# Fitting a minibinder to a bacterial peptidase M15C domain

A binder at this site had to satisfy several kinds of chemistry at once. The target, a bacterial peptidase M15C domain-containing protein, presented greasy aromatic rings, positively charged side chains and loops with exposed backbone. Covering the rings could be rewarding, but any polar group buried along the way would need a partner to replace the water it lost.

Target sequence: MNDFYGNPDANHDGRADPAWMKANLVRVKPPYRMKWSWAGDVTTITVHRRCAESLLRALDAVARHFGSQQAIERARMHLCGGAFNFRLMRGGSNLSVHSWGAAIDLDPERNGLGRRYAESLGMMPMAVVEIFAREGWEWGGRWSRPDAMHFQAAASGAAPPRRAPVRASAKGAREALLDQVFSQRSPS

The starting design was a three-helix minibinder of 63 residues: MSKYERALDILRESLGSGNFDQAYSYAQNILFEEFMDSDDEDEMAEAMEEIEDIAAEHEEERR

Predicted starting complex, target first:
Amino acid sequence: MNDFYGNPDANHDGRADPAWMKANLVRVKPPYRMKWSWAGDVTTITVHRRCAESLLRALDAVARHFGSQQAIERARMHLCGGAFNFRLMRGGSNLSVHSWGAAIDLDPERNGLGRRYAESLGMMPMAVVEIFAREGWEWGGRWSRPDAMHFQAAASGAAPPRRAPVRASAKGAREALLDQVFSQRSPS
Amino acid sequence: MSKYERALDILRESLGSGNFDQAYSYAQNILFEEFMDSDDEDEMAEAMEEIEDIAAEHEEERR
């Protein structure tokens, strides 16, 4: 992760470094109207500059697949559940690719973490999974603990360790987590 | 009222709930939208500290 996206917490204070954010994160305007699932309209989505264009291509292909804003909304692919999210604050949480701005969640209400996937129940459309896969984004719905809302960018051909290794003392837990994630590169 | 202040209100309302992570991502997104172009690095750092303080409260309630 760090080799491709940079280190969001180089000073090891357990929060994303503002200088890293300004150098590496960008605001992208989605190619169709989107909403935060519990708030108002999306203006921009914050993601890493190195995956911003592939995200936009994926979302554009989603728009073309459904053919209209109304069809996108009926499929619930207008609902953003999150993108950039520095997750060290959730002790015991997985360090996710969201911490580098290299992930996006869609339609969290129907695609909740740990829910067994079933397209017939109105969960993530397989056409959308295939669209994101063509842009090199891995879908979380096939993981051992399914995360059907979650897509993550190609630089992590395997997801970072989903369970953060918080085996160190509380004071060093964030540093140990970052070092483990950043030193592990997927061979895929 | 700024979008960031509203995002903080939403984040506080989600304390201890299963929706906190999504509200936290939203707050960070709005923080970046509001403060990315600021010449004052202290503004962004102060805003980040505020959302981190709320996240610390959530972590205490979760445990």

Nothing was measured in the lab; every structure and outcome here was computed. Each round changed the binder residues of the reference, meaning the best design up to that point.

## 1. K3M, I10V, M48H

In the presence of K3M, I10V and M48H, predicted binding appeared diminished. In the starting design, K3 hydrogen-bonded to target T43, I10 rested against target W38, and M48 lay on target A16, P18 and M21. Polar histidine may have suited that nonpolar patch poorly, but the variant could not be docked reliably, and the starting design remained the reference.

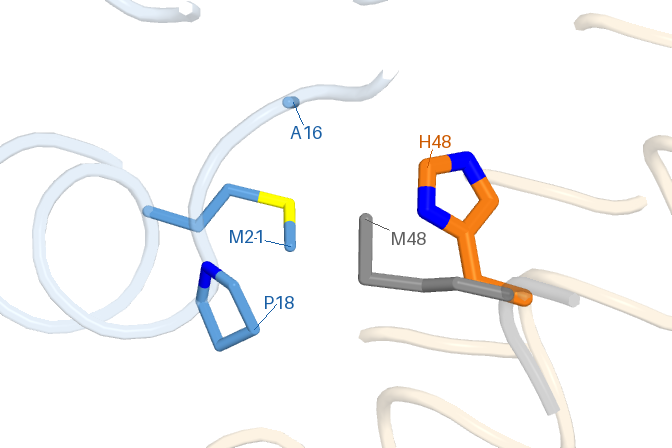
M48H near target A16, P18 and M21, with the old side chain gray, the new one orange and target residues blue. These views use one predicted model apiece and draw its polar contacts as dashes; the text follows the consensus of the predictions, so the two can differ.

## 2. Q22N, A23V, Y24Q

The Q22N, A23V and Y24Q variant was judged likely to bind far more avidly than the reference, and replaced it. In the second helix, Q22 had simply leaned on target W38 and P108. The shorter N22 stayed against W38 and hydrogen-bonded to target D105 and the G81 backbone. V23 and Q24 settled against target W38 and N85 respectively, where their predecessors had made only glancing contact.

Binder S25 also met target G82, while D21 and E33 each gave up a hydrogen bond. A better-satisfied amide and fuller coverage of the tryptophan plausibly outweighed those losses, though no single change could take the credit.

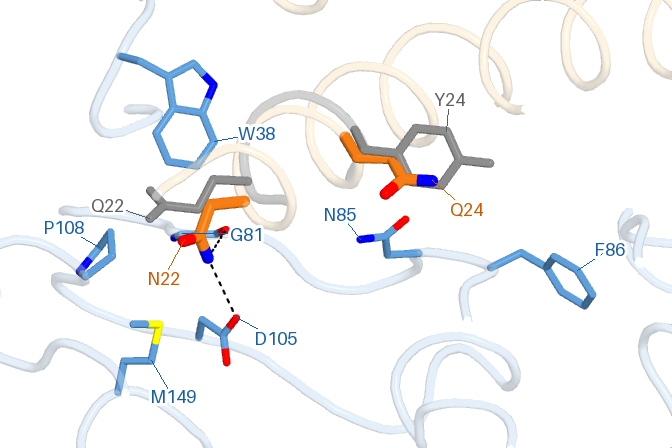
Q22N and Y24Q among target W38, G81, N85, D105 and P108.

## 3. Q28R, E49Q, E52K

In silico, affinity declined steeply with Q28R, E49Q and E52K, and the changes were dropped. Binder Q28 had lain along target F84 to F86, hydrogen-bonding to N85 and the F86 backbone. E49 and E52, in the third helix, had formed salt bridges with target R15. No dependable pose emerged, but removing both acids while adding positive charge probably suited this arginine-bearing surface badly.

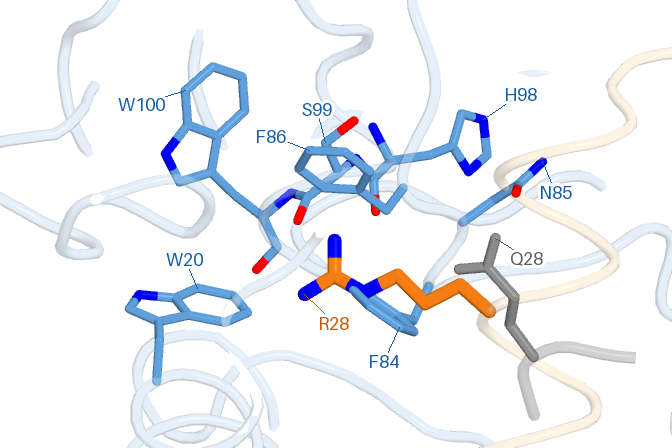
Q28R, overlaid on the reference pose, near target F84, N85 and F86.

## 4. Y26W, F32L, E33I

With Y26W, F32L and E33I, the binder was expected to bind far worse, so the reference stood. Its Y26 nestled against target W36, W38 and A39, its F32 covered target M21, L25, V26, R27 and T46, and its E33 hydrogen-bonded to target T44. The variant's placement was uncertain. Tryptophan may have crowded one aromatic site while leucine underfilled the other.

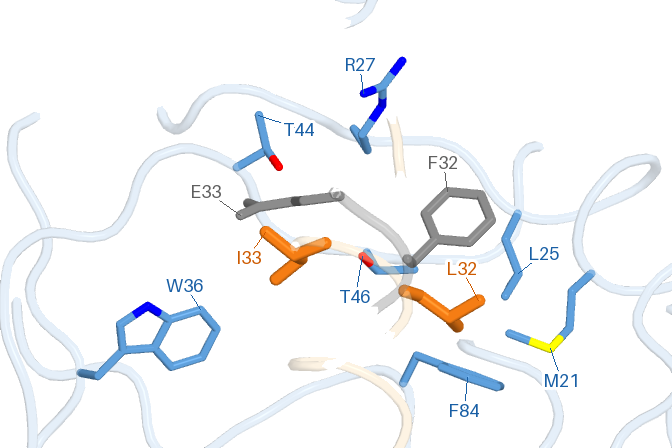
F32L and E33I, overlaid on the reference pose, near target M21, L25, R27, T44 and T46.

## 5. Y26L, L31F, F32L, E33D

Within the binder, Y26L, L31F, F32L and E33D sharply decreased predicted affinity and were discarded. They removed the rings at 26 and 32, shortened the acid that reached target T44, and added a ring where L31 had only grazed target M21. Again no trustworthy complex formed. F32L was shared with round 4, making it a suspect without isolating it.

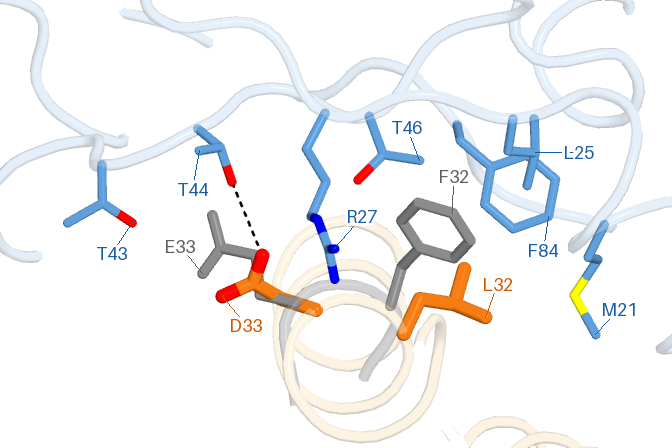
F32L and E33D near target M21, L25, R27, T44 and T46.

## 6. S17Q, N19L, E52Q

According to the prediction, the S17Q, N19L and E52Q variant bound better, and it became the reference. Loop position 17 had no lasting target contact either way. N19 had also lacked one, whereas L19 reached target P108, a natural nonpolar partner.

Binder E52 had paired with target R15 and hydrogen-bonded to the A16 backbone. Neutral Q52 instead bonded to the target's G14 backbone and lay against R15 and F86. Binder E41 also gained contact with target P18. The salt bridge at 52 thus seemed dispensable, at least with E49 retained.

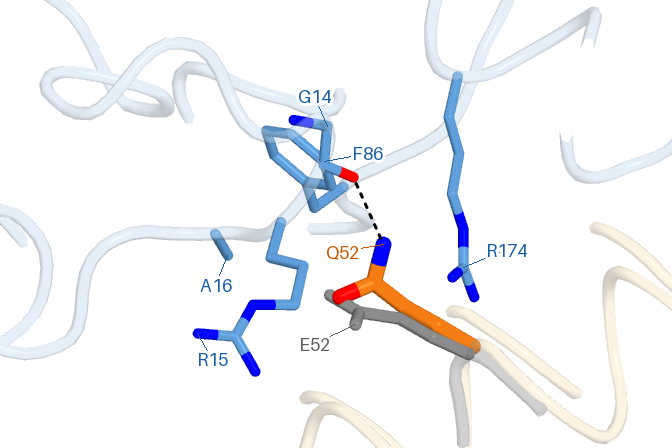
E52Q beside target G14, R15, A16 and F86.

## 7. L19M, S25L, E33K, E59F

In the presence of L19M, S25L, E33K and E59F, modelled binding appeared greatly diminished, and none was kept. Binder L19 had touched target P108, E33 had bonded to target T44, and E59 had no steady partner. S25 had sat against target G82 and N85, hydrogen-bonding to the backbone of A83 and F84. Leucine there added bulk and offered no hydroxyl, a plausible problem, though no reliable pose was available to confirm it.

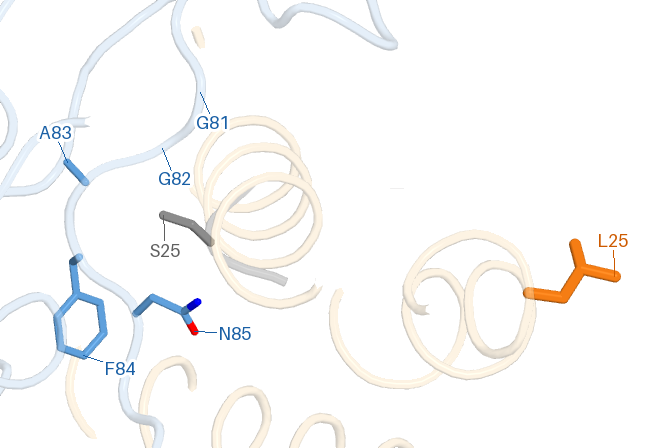
S25L, overlaid on the reference pose, against target G81 to N85.

## 8. Q24L, S38D, Q52Y, D53W

The Q24L, S38D, Q52Y and D53W variant was judged likely to bind far less avidly, leaving the reference in place. Binder Q24 had rested on target N85, the S38 backbone had bonded to target K22, and Q52 had bonded to the target's G14 backbone; D53 had no steady contact. Greasier side chains may have suited these polar neighbors poorly, but without a credible pose the cause remained open.

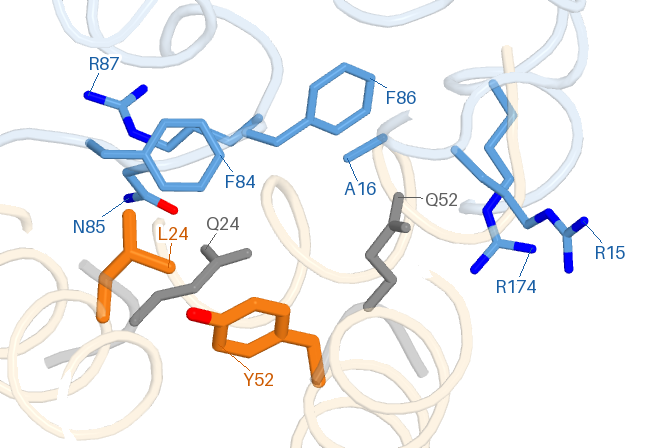
Q24L and Q52Y, overlaid on the reference pose, near target R15, A16, N85 and F86.

## 9. N29Q, D37E, M44V, E59D

In silico, affinity fell far below the reference with N29Q, D37E, M44V and E59D, which were set aside. Binder N29 had touched target W36 while hydrogen-bonding to T46 and the backbone of T44 and T46. M44 had covered target P18, M21 and K22, while D37 and E59 contributed little contact. The variant found no convincing position. An extra methylene could have misplaced the amide at 29, and valine could have fallen short at 44.

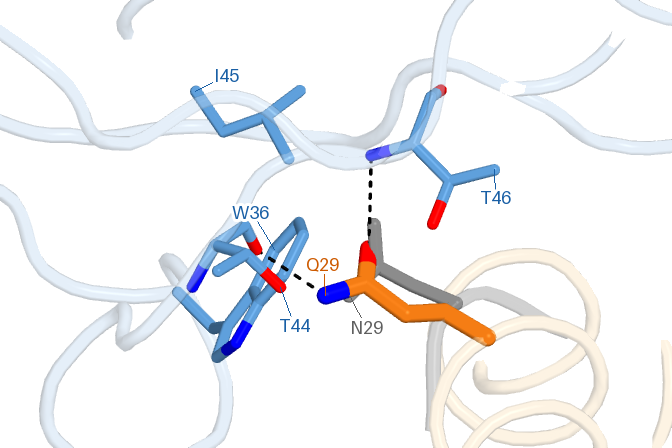
N29Q beside target W36, T44, I45 and T46.

## 10. S25T, M36R, E59A

With S25T, M36R and E59A, the binder was expected to bind much worse, and the reference held. Threonine preserved the hydroxyl at 25 but added a methyl group close to the target's G82 to N85 loop. M36 had lain against target R27, where another arginine risked repulsion, and E59 had no steady contact. The docking was too uncertain to distinguish crowding from charge.

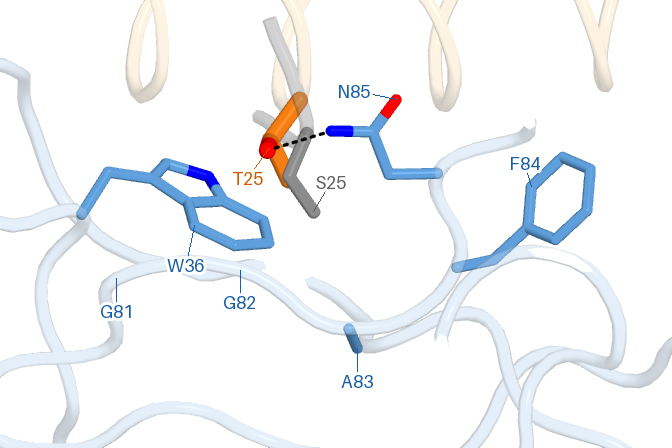
S25T beside target W36 and the G81 to N85 loop.

## 11. S25I, E33Y, M44F, R63F

Within the binder, S25I, E33Y, M44F and R63F greatly decreased computed affinity and were not retained. Isoleucine removed the hydroxyl that had bonded to the target's A83 and F84 backbone. Rigid rings replaced flexible side chains facing target T44 and P18, while terminal R63 had no lasting contact to lose. Excess bulk was a reasonable guess, although no secure pose supported it.

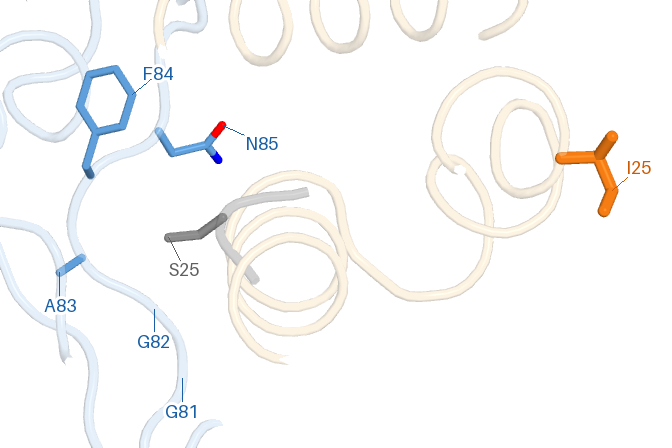
S25I, overlaid on the reference pose, against target G81 to N85.

## 12. D21Q, N29I, M36E, D37E

According to the prediction, the D21Q, N29I, M36E and D37E variant bound far worse, so it was dropped. Binder D21 had formed salt bridges with target R87 and R90, which neutral glutamine could not reproduce. Isoleucine could not replace N29's hydrogen bonds to target T44 and T46. Any attraction between the new glutamates and target R27 apparently failed to compensate, and the complex could not be placed with confidence.

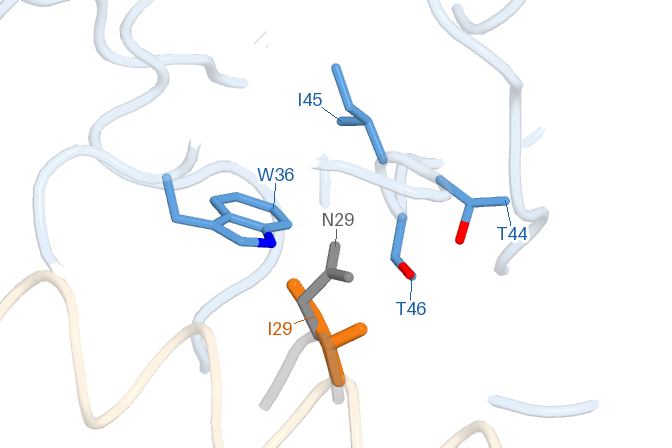
N29I beside target W36, T44, I45 and T46.

## 13. L15R, E33R, F35Y, M36Q

In the presence of L15R, E33R, F35Y and M36Q, predicted binding appeared enhanced, and this variant became the reference. Binder position 15 still had no steady contact, and 35 still only brushed target K22. R33 traded glutamate's bonds to target T44 for one to T43, while Q36 hydrogen-bonded to target R27, which methionine had merely touched. Binder I10 and L19 gained contact with target W38, and L19 also reached target E109.

Binder R33 sat close to the like charge of target R27, so the gains elsewhere may have paid for some repulsion. Its presence also cautioned against blaming position 33 alone for the earlier losses.

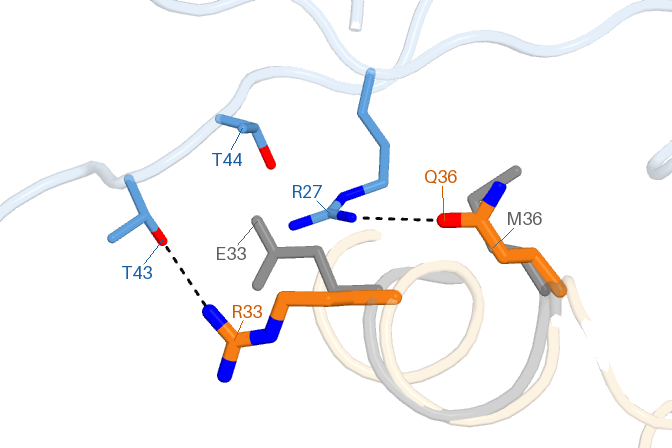
E33R and M36Q near target R27, T43 and T44.

## 14. N22Q, S25N, E41D

The N22Q, S25N and E41D variant was judged likely to bind much less avidly, and the reference stayed. Q22 bonded to target S37 and still touched P108, but lost asparagine's contacts with target W38, G81 and D105. N25 kept the bonds to the target's A83 and F84 backbone. D41 stayed on target P18, let go of A19 and gained a salt bridge with K22.

Binder A45 met target P18, but L19 lost target P108 and E109, and D21 lost its salt bridge with target R87. The longer side chains at 22 and 25 may have unseated this end of the helix. Together with round 2, this pointed toward asparagine at 22.

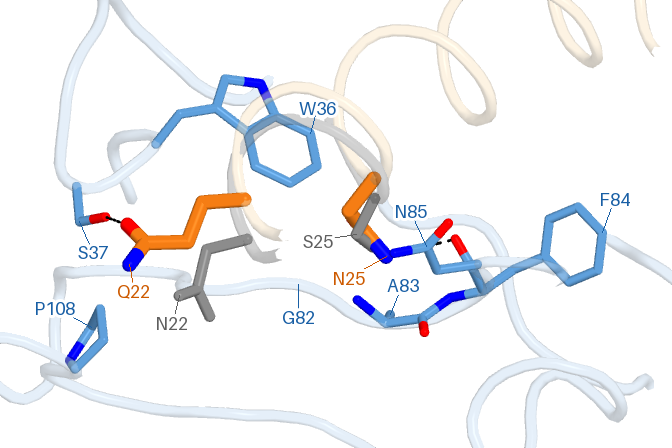
S25N and N22Q among target S37, G82, A83, F84, N85 and P108.

## 15. I10K, L19R, F32Y

In silico, affinity declined with I10K, L19R and F32Y, and they were not adopted. K10 only skimmed target W38, where isoleucine had sat firmly. R19 kept contact with W38 but lost target P108 and E109. Y32 gained a hydrogen bond to the target's L25 backbone and lost contact with V26. That bond apparently did not offset the reduced nonpolar coverage.

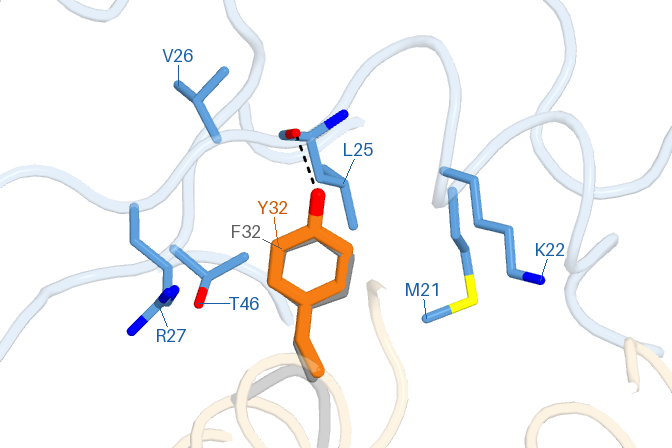
F32Y among target M21, L25, V26, R27 and T46.

## What the predictions favored

The best design overall came from round 13 and was predicted to bind far better than the start, with a confidently modelled interface. It carried L15R, S17Q, N19L, Q22N, A23V, Y24Q, E33R, F35Y, M36Q and E52Q.

Final sequence: MSKYERALDILRESRGQGLFDNVQSYAQNILFREYQDSDDEDEMAEAMEEIQDIAAEHEEERR

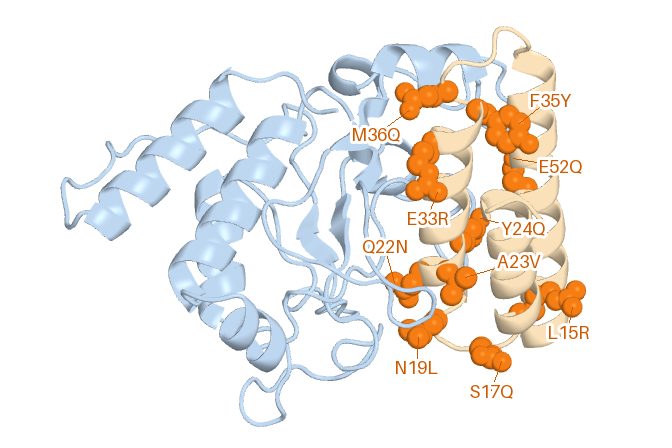
The final complex, with the target pale blue, the binder pale orange and side chains that differ from the start as orange spheres.

Because changes always came in groups, each positional preference remained an inference. The predictions favored a second helix carrying precisely sized polar side chains: binder N22 for target G81 and D105, S25 for the target's A83 and F84 backbone, Q28 for target N85 and F86, and N29 for target T44 and T46. Around these they favored nonpolar cover, with binder I10, L19, V23 and Y26 around target W38, and F32, M44 and M48 on the patch around target M21. Acids at binder 21 and 49 complemented target R87, R90 and R15, while neutral glutamine served at 36 and 52.

The predictions disfavored variants that enlarged binder S25, lengthened N22, replaced N29, lost the rings at 26 and 32, neutralized D21 or E49, or put charges at 10 and 19. Above all, they favored close-fitting hydrogen bonds to the target's backbone, surrounded by nonpolar contact.